Biochemist: The target is the energy transducer TonB from Massilia.

Target sequence: MKPSLGMLAASAMAAAVMAGCTQAPMAEQAAANPNATQQPVVNFASCQRPVYPPQALADKIEGTSTIGFLVGPDGKVIASKVYTSSGNASLDEAARSAISQCTFRPPSHKGKPAQAWIPVQYVWKMD

Starting minibinder: EEEIIYENGILSIKERFKNGILAEIILEDDPANLIITKGLRIIIIHSKKASIERMRELLKKYLD

Modelled complex:
């Protein structure tokens, strides 16, 4: 007597889990995934641009801060996280804090703007 | 395709390339910025030395 697999699957039907919980709904939880329908665009005129931190500038420190910004459907930044540090915390924070104030055109999916994490590489150069 | 745009007191130059790459050069006293959008990723280059020629040179490295 072998085929218990189907029965186990039926148990998963403990629909209770499904019915009571409801996953999905929260599109935000769904870690939504856009199929590259429309590119995001940062509106750099909508915020003050990052300022080169004075000490980093004086020490001639350069680097690339890779930062993710969670942009809502209204184009506002909801959250941010430094994915990869430039090697200098001041450079990272300057980019993260300033760009968090910017408005973005969010990526859209079939004509509907969608919340998404937007990766931004901020490259600090002296020349 | 190049556009010169004046917006909120900031002069910028926008270009759209084949392959969907978008580039924008924003000129202010300091800094100058080159903004490149490739797919769903944005790359922003913050340069203390503001020169259109320098920014176009940097941009070429991203067009390949």

Structural biologist: All structures and binding outcomes here are computed predictions, not measurements.

Biochemist: What does Leu27→Tyr/Ile35→Val/Ile45→Val do to the binder?

Structural biologist: Ile35, on strand 4, touches target Phe44; Ile45, on strand 5, touches target Val123 and Lys125; Leu27 has no lasting contact. The variant is predicted to be neutral, so the start remains our reference. Both valines keep those contacts, suggesting the extra methyl groups are dispensable.

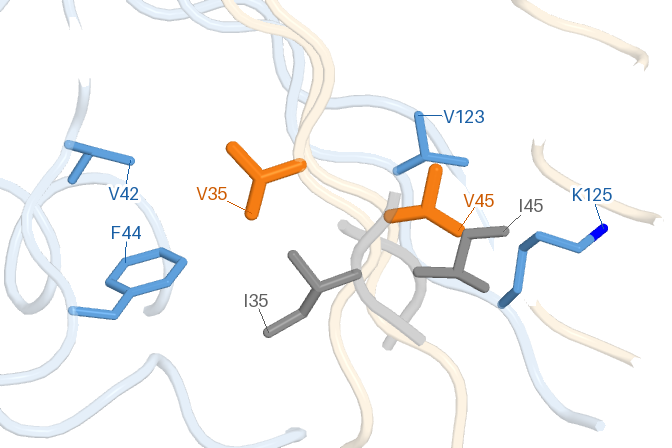
Ile45→Val/Ile35→Val near target Phe44, Val123 and Lys125, with old side chains gray, new ones orange and target residues blue. These views use one predicted model apiece and draw its polar contacts as dashes; a bond that most other predictions lack is treated as absent in the text.

Biochemist: And Ile10→Tyr/Asn33→Phe/Tyr62→Asn?

Structural biologist: Only Asn33, on strand 4, engages the target, touching its Phe44 and hydrogen-bonding to its Arg49. Predicted binding is stronger, making this the reference. Phe33 loses the hydrogen bond but lies against both residues, whose flat groups plausibly suit a ring. Tyr10 grazes target Ala45 and may contribute.

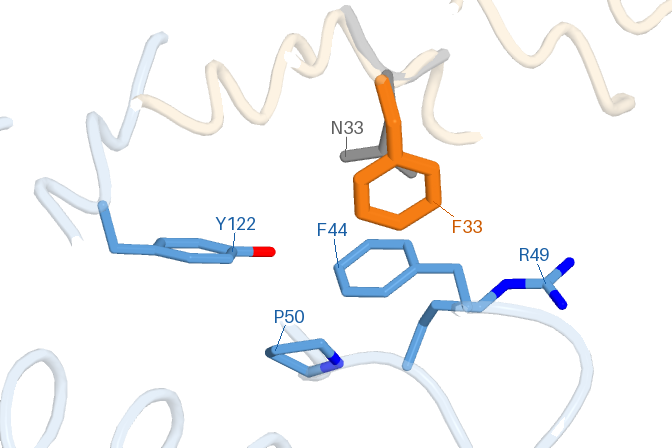
Asn33→Phe, superimposed, beside target Phe44 and Arg49.

Biochemist: What about Arg41→Trp/Ser51→Ile/Asp64→Gln?

Structural biologist: Among these loop residues, only Arg41 has steady partners, touching target Pro119 and hydrogen-bonding to Gln121. Predicted binding is far weaker. No reliable pose emerges, so contacts cannot explain why.

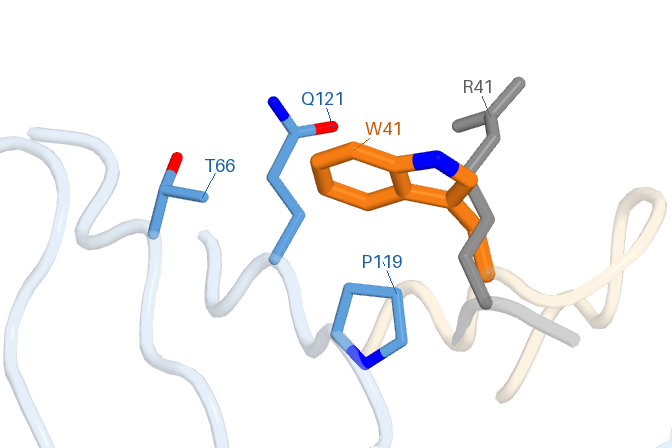
Arg41→Trp near target Pro119 and Gln121.

Biochemist: How does Ile26→Phe/Pro31→Asp/Lys38→Tyr fare?

Structural biologist: Ile26, on strand 3, meets target Phe44, Lys38 brushes target Gln39, and Pro31 has no steady partner. This comes out ahead in the prediction and becomes the reference. Phe26 spans target Phe44, Ala45 and Arg49. The other two gain no contacts, so that wider coverage is the likeliest cause.

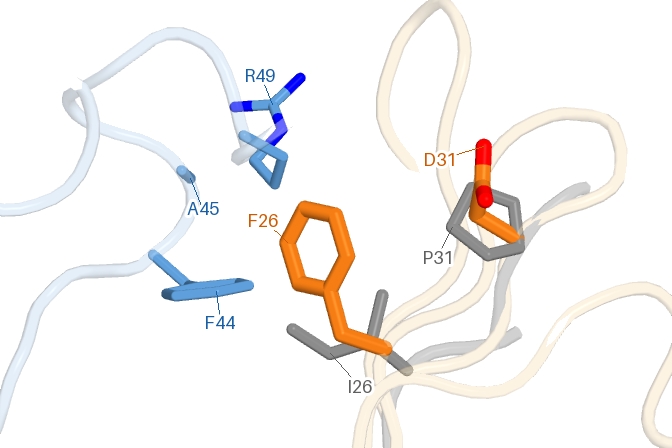
Ile26→Phe/Pro31→Asp with target Phe44, Ala45 and Arg49.

Biochemist: And Ile35→Val/Leu40→Asn/Arg41→Trp?

Structural biologist: Ile35 touches target Phe44; in the loop, Leu40 covers target Thr37, Gln39 and Pro40, and Arg41 meets target Pro119. The calculation disfavors this variant. Asn40 retains only Pro40, while Trp41 adds target Thr66. Tryptophan here has now accompanied two setbacks, making it a suspect, though neither isolates it.

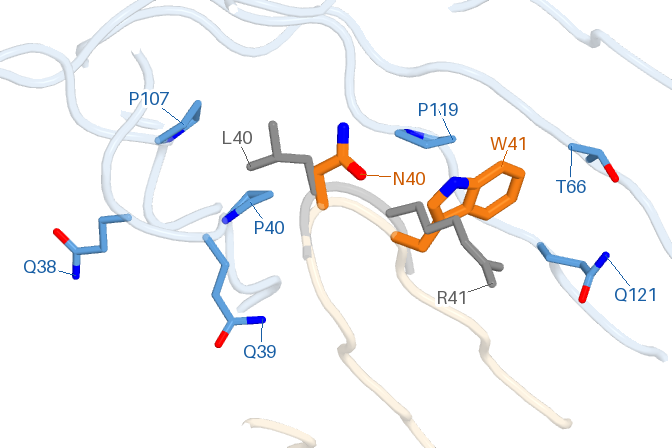
Leu40→Asn/Arg41→Trp near target Pro40, Thr66 and Pro119.

Biochemist: What happens with Glu28→Asp/Ile45→Val/Arg56→Tyr?

Structural biologist: Glu28, on strand 3, forms a salt bridge with target Arg49; Ile45 touches target Val123 and Lys125; helical Arg56 has no partner. Predicted binding is weaker. Asp28 keeps the bridge, but binder Phe26 loses Arg49, and Val45 loses Lys125. The shorter acid may hold the arginine less suitably.

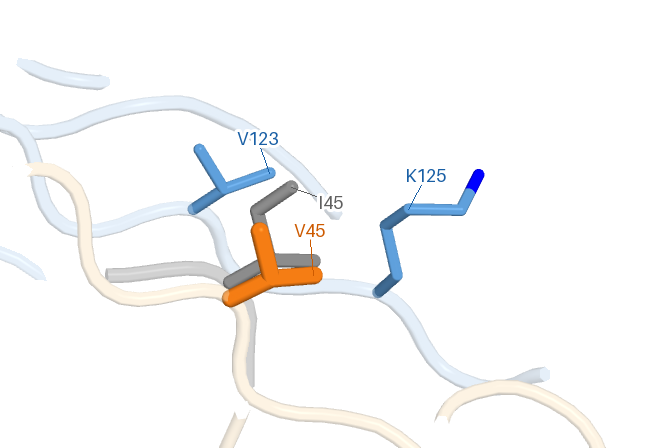
Ile45→Val beside target Val123 and Lys125.

Biochemist: And Phe26→Tyr/His46→Asp/Lys48→Ser?

Structural biologist: Phe26 covers the target's Phe44 patch. On strand 5, His46 contacts target Tyr122 and Trp124, and Lys48 contacts target Tyr52 and Leu57. By the model, this is less likely to bind. The pose moves: Tyr26 loses target Arg49, Asp46 loses Trp124, and Ser48 leaves Tyr52 and Leu57. Short polar side chains probably cover this greasy surface poorly.

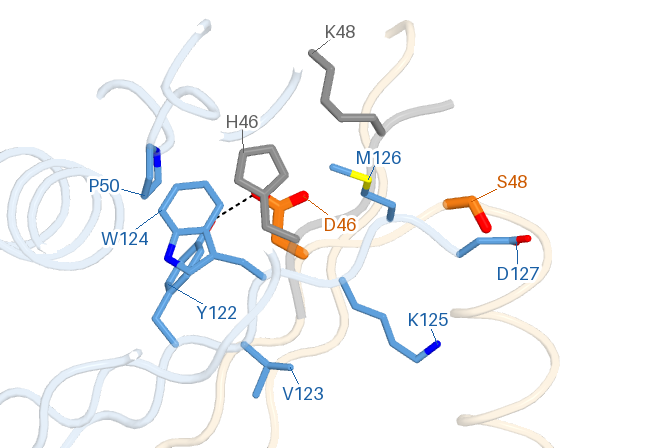
His46→Asp/Lys48→Ser near target Tyr122, Trp124 and Lys125.

Biochemist: What of Tyr10→Val/Glu28→Arg/Ile35→Tyr?

Structural biologist: These contact target Ala45, Arg49 and Phe44, respectively. The variant comes out behind in the prediction. Val10 loses its contact, Arg28 hydrogen-bonds to target backbone, and Tyr35 adds a hydrogen bond to Arg49. Those bonds apparently cannot repay the lost packing and salt bridge.

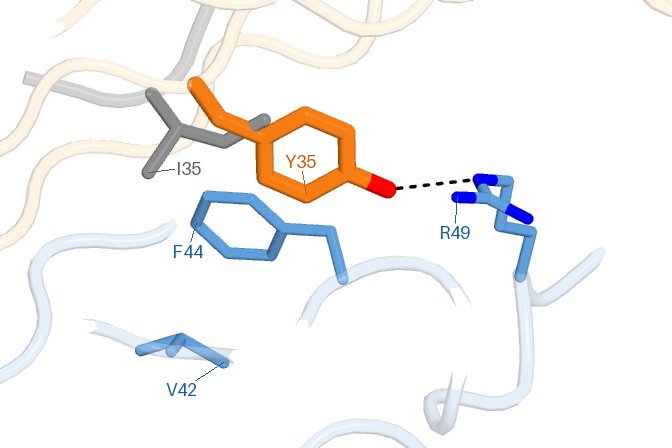
Ile35→Tyr with target Val42, Phe44 and Arg49.

Biochemist: And Phe26→Trp/Phe33→Tyr/Leu40→Asp?

Structural biologist: Both phenylalanines rest against target Phe44 and Arg49, while Leu40 meets the target's Gln39 loop. The combination is predicted to be deleterious. The new rings keep their partners, Tyr33 adding a hydrogen bond to target Pro50's backbone, but Asp40 only skims the surface. Lost loop packing may contribute.

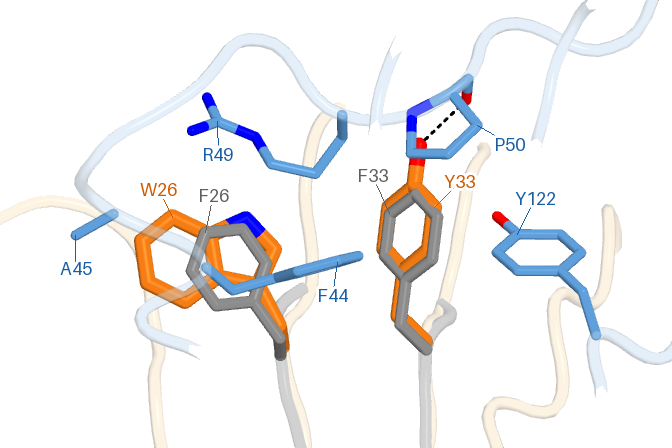
Phe33→Tyr/Phe26→Trp around target Phe44, Arg49 and Pro50.

Biochemist: How about Ile42→Tyr/Ile43→Tyr/His46→Ala?

Structural biologist: Along strand 5, Ile42 nestles among target Val42, Phe104, Ile118 and Val120; Ile43 grazes target Gln121; His46 hydrogen-bonds to target Tyr122 and touches Trp124. Predicted binding is much weaker. Both tyrosines make contact, but Ala46 loses that bond and Trp124, and binder Ile44 leaves target Phe44. Crowding at 42 and a gap at 46 could both matter.

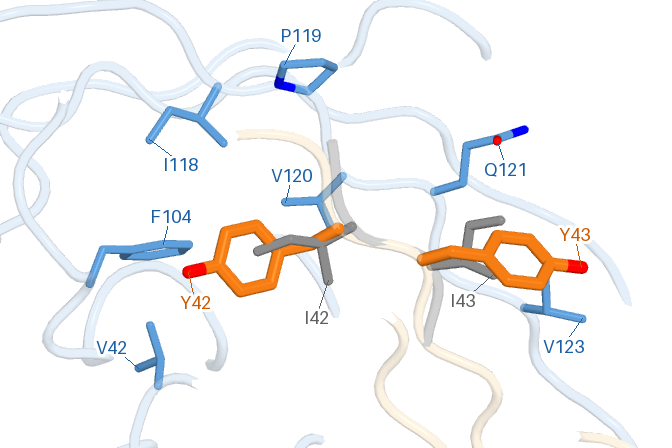
Ile42→Tyr/Ile43→Tyr among target Phe104, Ile118, Val120 and Gln121.

Biochemist: And Thr37→Asn/Leu40→Asn/Lys48→Tyr?

Structural biologist: Binder Thr37 and Leu40 touch target Gln39, and Lys48 lies against target Tyr52 and Leu57. The calculation favors this variant, which becomes the reference. Tyr48 keeps those partners, adding target Met126 and a backbone hydrogen bond with Asp127. Both asparagines make only glancing contact, so the ring's fit on this hydrophobic patch probably matters most.

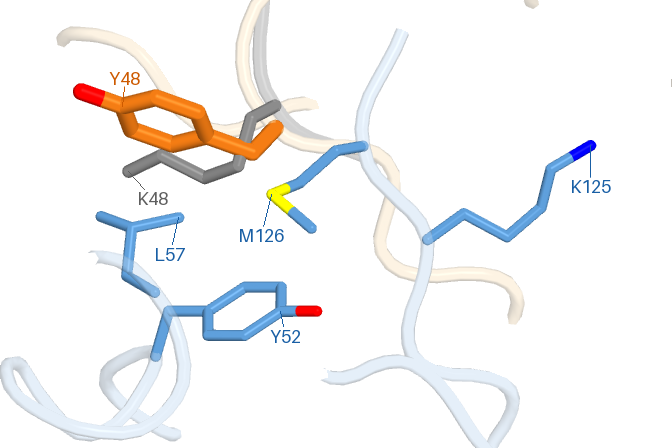
Lys48→Tyr beside target Tyr52, Leu57 and Met126.

Biochemist: What does Phe33→Tyr/Tyr48→Ser/Ala50→Glu do?

Structural biologist: Phe33 touches target Phe44 and Arg49, Tyr48 covers that hydrophobic patch, and loop residue Ala50 meets target Asp127. This falls behind in the prediction. Tyr33 holds its contacts, but Ser48 trades the patch for a hydrogen bond to Asp127, probably a poor exchange. Glu50 disengages, perhaps repelled by that aspartate.

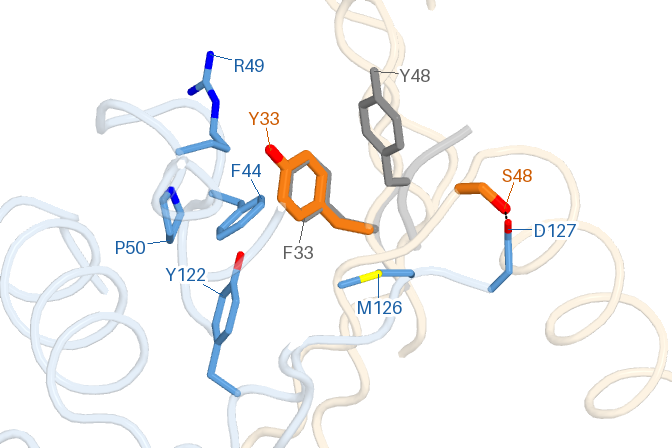
Tyr48→Ser/Phe33→Tyr, superimposed, near target Phe44, Arg49, Met126 and Asp127.

Biochemist: And Phe26→Gln/Ile45→Pro/Tyr48→Ile?

Structural biologist: The rings cover the target's Phe44 and Tyr52 patches, and Ile45 touches its Val123. By the model, binding is far less likely, with no trustworthy pose to inspect. Proline may distort strand 5, compounding the removal of both rings.

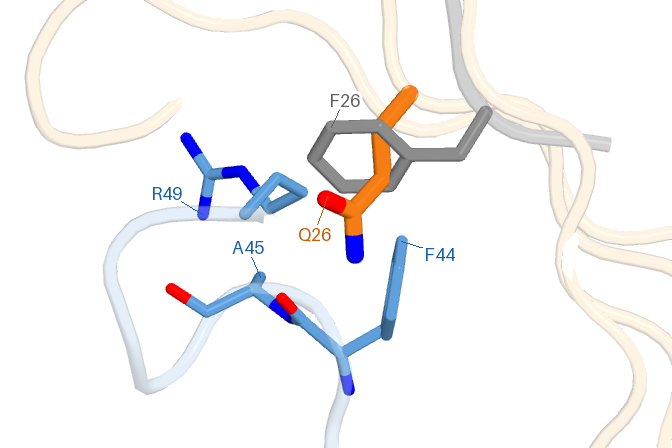
Phe26→Gln, laid onto the reference pose, with target Phe44, Ala45 and Arg49.

Biochemist: What about Ile35→Trp/Ile45→Phe/His46→Val?

Structural biologist: The isoleucines touch target Phe44 and Val123, while His46 now meets target Tyr52, Tyr122 and Trp124. The calculation strongly disfavors this. Both new rings keep the old partners, but Val46 loses Tyr52 and the Tyr122 hydrogen bond. That loss, or tryptophan's bulk, may be responsible.

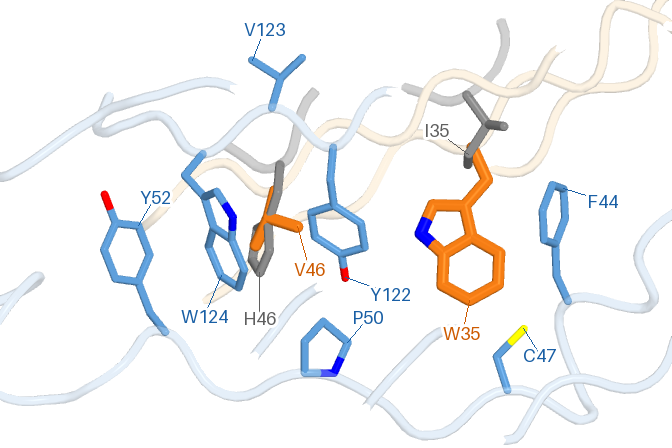
His46→Val/Ile35→Trp near target Phe44, Tyr52, Tyr122 and Trp124.

Biochemist: And Phe26→Tyr/Phe33→Tyr/Ser47→Gly?

Structural biologist: Both rings contact target Phe44 and Arg49; Ser47, on strand 5, brushes the target's C-terminus. Predicted binding is much weaker. Tyr26 loses Arg49, Tyr33 bonds to target Pro50's backbone, and Gly47 grazes target Lys125. The hydroxyls may fit poorly, and glycine may loosen the strand.

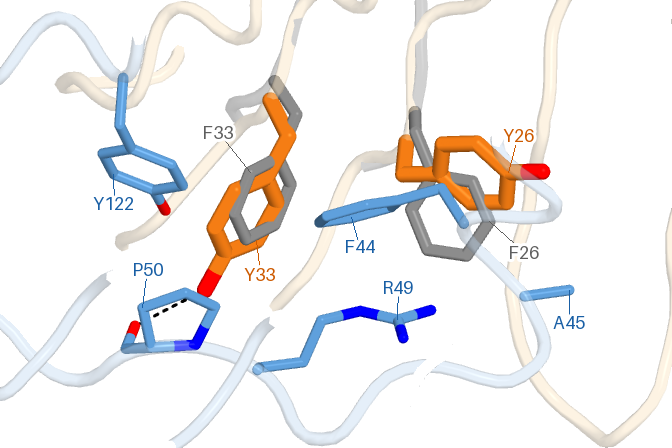
Phe33→Tyr/Phe26→Tyr, superimposed, around target Phe44, Arg49 and Pro50.

Biochemist: How does Glu28→Ser/Gly39→Asn/Ser47→Ala fare?

Structural biologist: Glu28 pairs with target Arg49, whereas loop residue Gly39 and Ser47 hardly reach the target. This comes out far behind in the prediction. Ser28 hydrogen-bonds to Arg49, Asn39 makes a backbone bond to target Gln39, and Ala47 stays marginal. Losing the charge pair is a plausible cause.

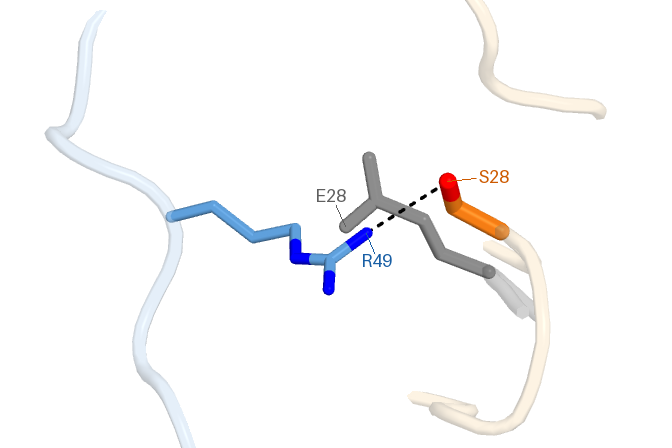
Glu28→Ser beside target Arg49.

Biochemist: And Leu22→Lys/Asn37→Glu/Arg54→Gln?

Structural biologist: Leu22, on strand 3, touches target Val41, which Asn37 brushes. Helical Arg54 forms a salt bridge with target Asp127. The set is predicted to be strongly deleterious. Glu37 pairs with target Arg105, but Lys22 sits near that same positive charge and Gln54 loses contact. Repulsion and lost contacts probably outweigh the new bridge.

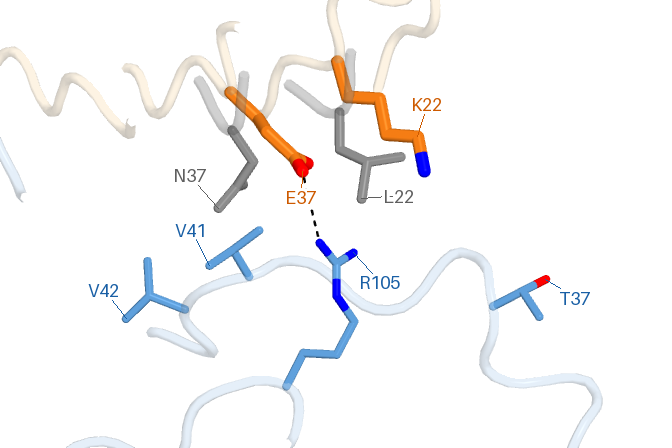
Asn37→Glu/Leu22→Lys near target Val41 and Arg105.

Biochemist: What of Glu24→Trp/His46→Met/Tyr48→Ile?

Structural biologist: Glu24, on strand 3, grazes target Phe44, while His46 and Tyr48 pack around target Tyr52. By the model, this is much less likely to bind. Trp24 gains packing, but Met46 lacks the hydrogen bond to target Tyr122, and Ile48 loses the backbone bond to target Asp127. Tryptophan may also displace binder Tyr10 and Phe26, which lose target Ala45.

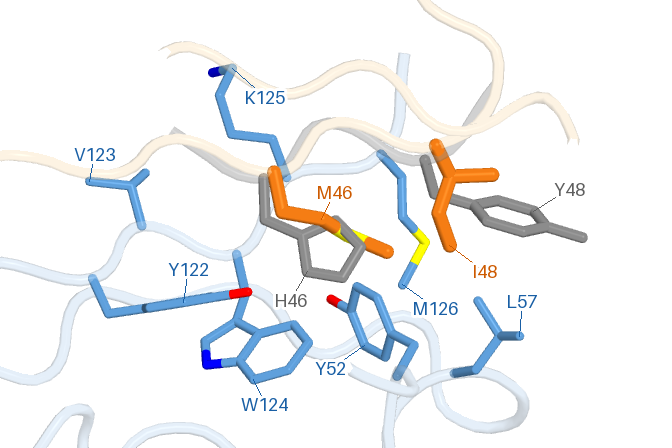
His46→Met/Tyr48→Ile among target Tyr52, Leu57, Tyr122 and Trp124.

Biochemist: Which design is best overall?

Structural biologist: The one carrying Ile10→Tyr/Asn33→Phe/Tyr62→Asn, Ile26→Phe/Pro31→Asp/Lys38→Tyr and Thr37→Asn/Leu40→Asn/Lys48→Tyr. Its predicted binding is far stronger than the start's, and its interface is confidently modelled.

Final sequence: EEEIIYENGYLSIKERFKNGILAEIFLEDDDAFLIINYGNRIIIIHSYKASIERMRELLKKNLD

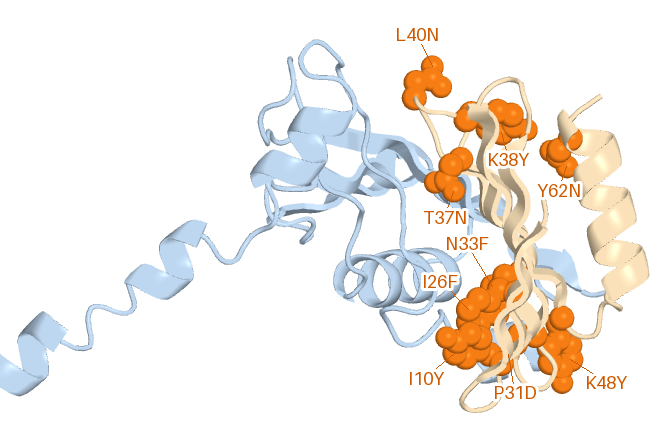
The final complex, target pale blue and binder pale orange, with side chains that differ from the start as orange spheres.

Biochemist: So what does this target want from a binder?

Structural biologist: The predictions favor a strand that pairs with the target's backbone from Pro119 to Asp127. It carries hydrophobic Ile42 and Ile44, His46 to pack and hydrogen-bond against target Tyr122, and Tyr48 to cover target Tyr52, Leu57 and Met126. Alongside it, they favor phenylalanines at binder positions 26 and 33 against target Phe44 and Arg49, modest aliphatic residues at 22 and 35, and salt bridges from Glu28 to target Arg49 and from Arg54 to target Asp127.

They disfavor variants that replace binder His46 or Glu28, enlarge either phenylalanine, put proline or glycine in the pairing strand, or carry lysine at 22, tryptophan at 41, or serine or isoleucine at 48. Because the mutations come in groups, each single-position preference remains an inference.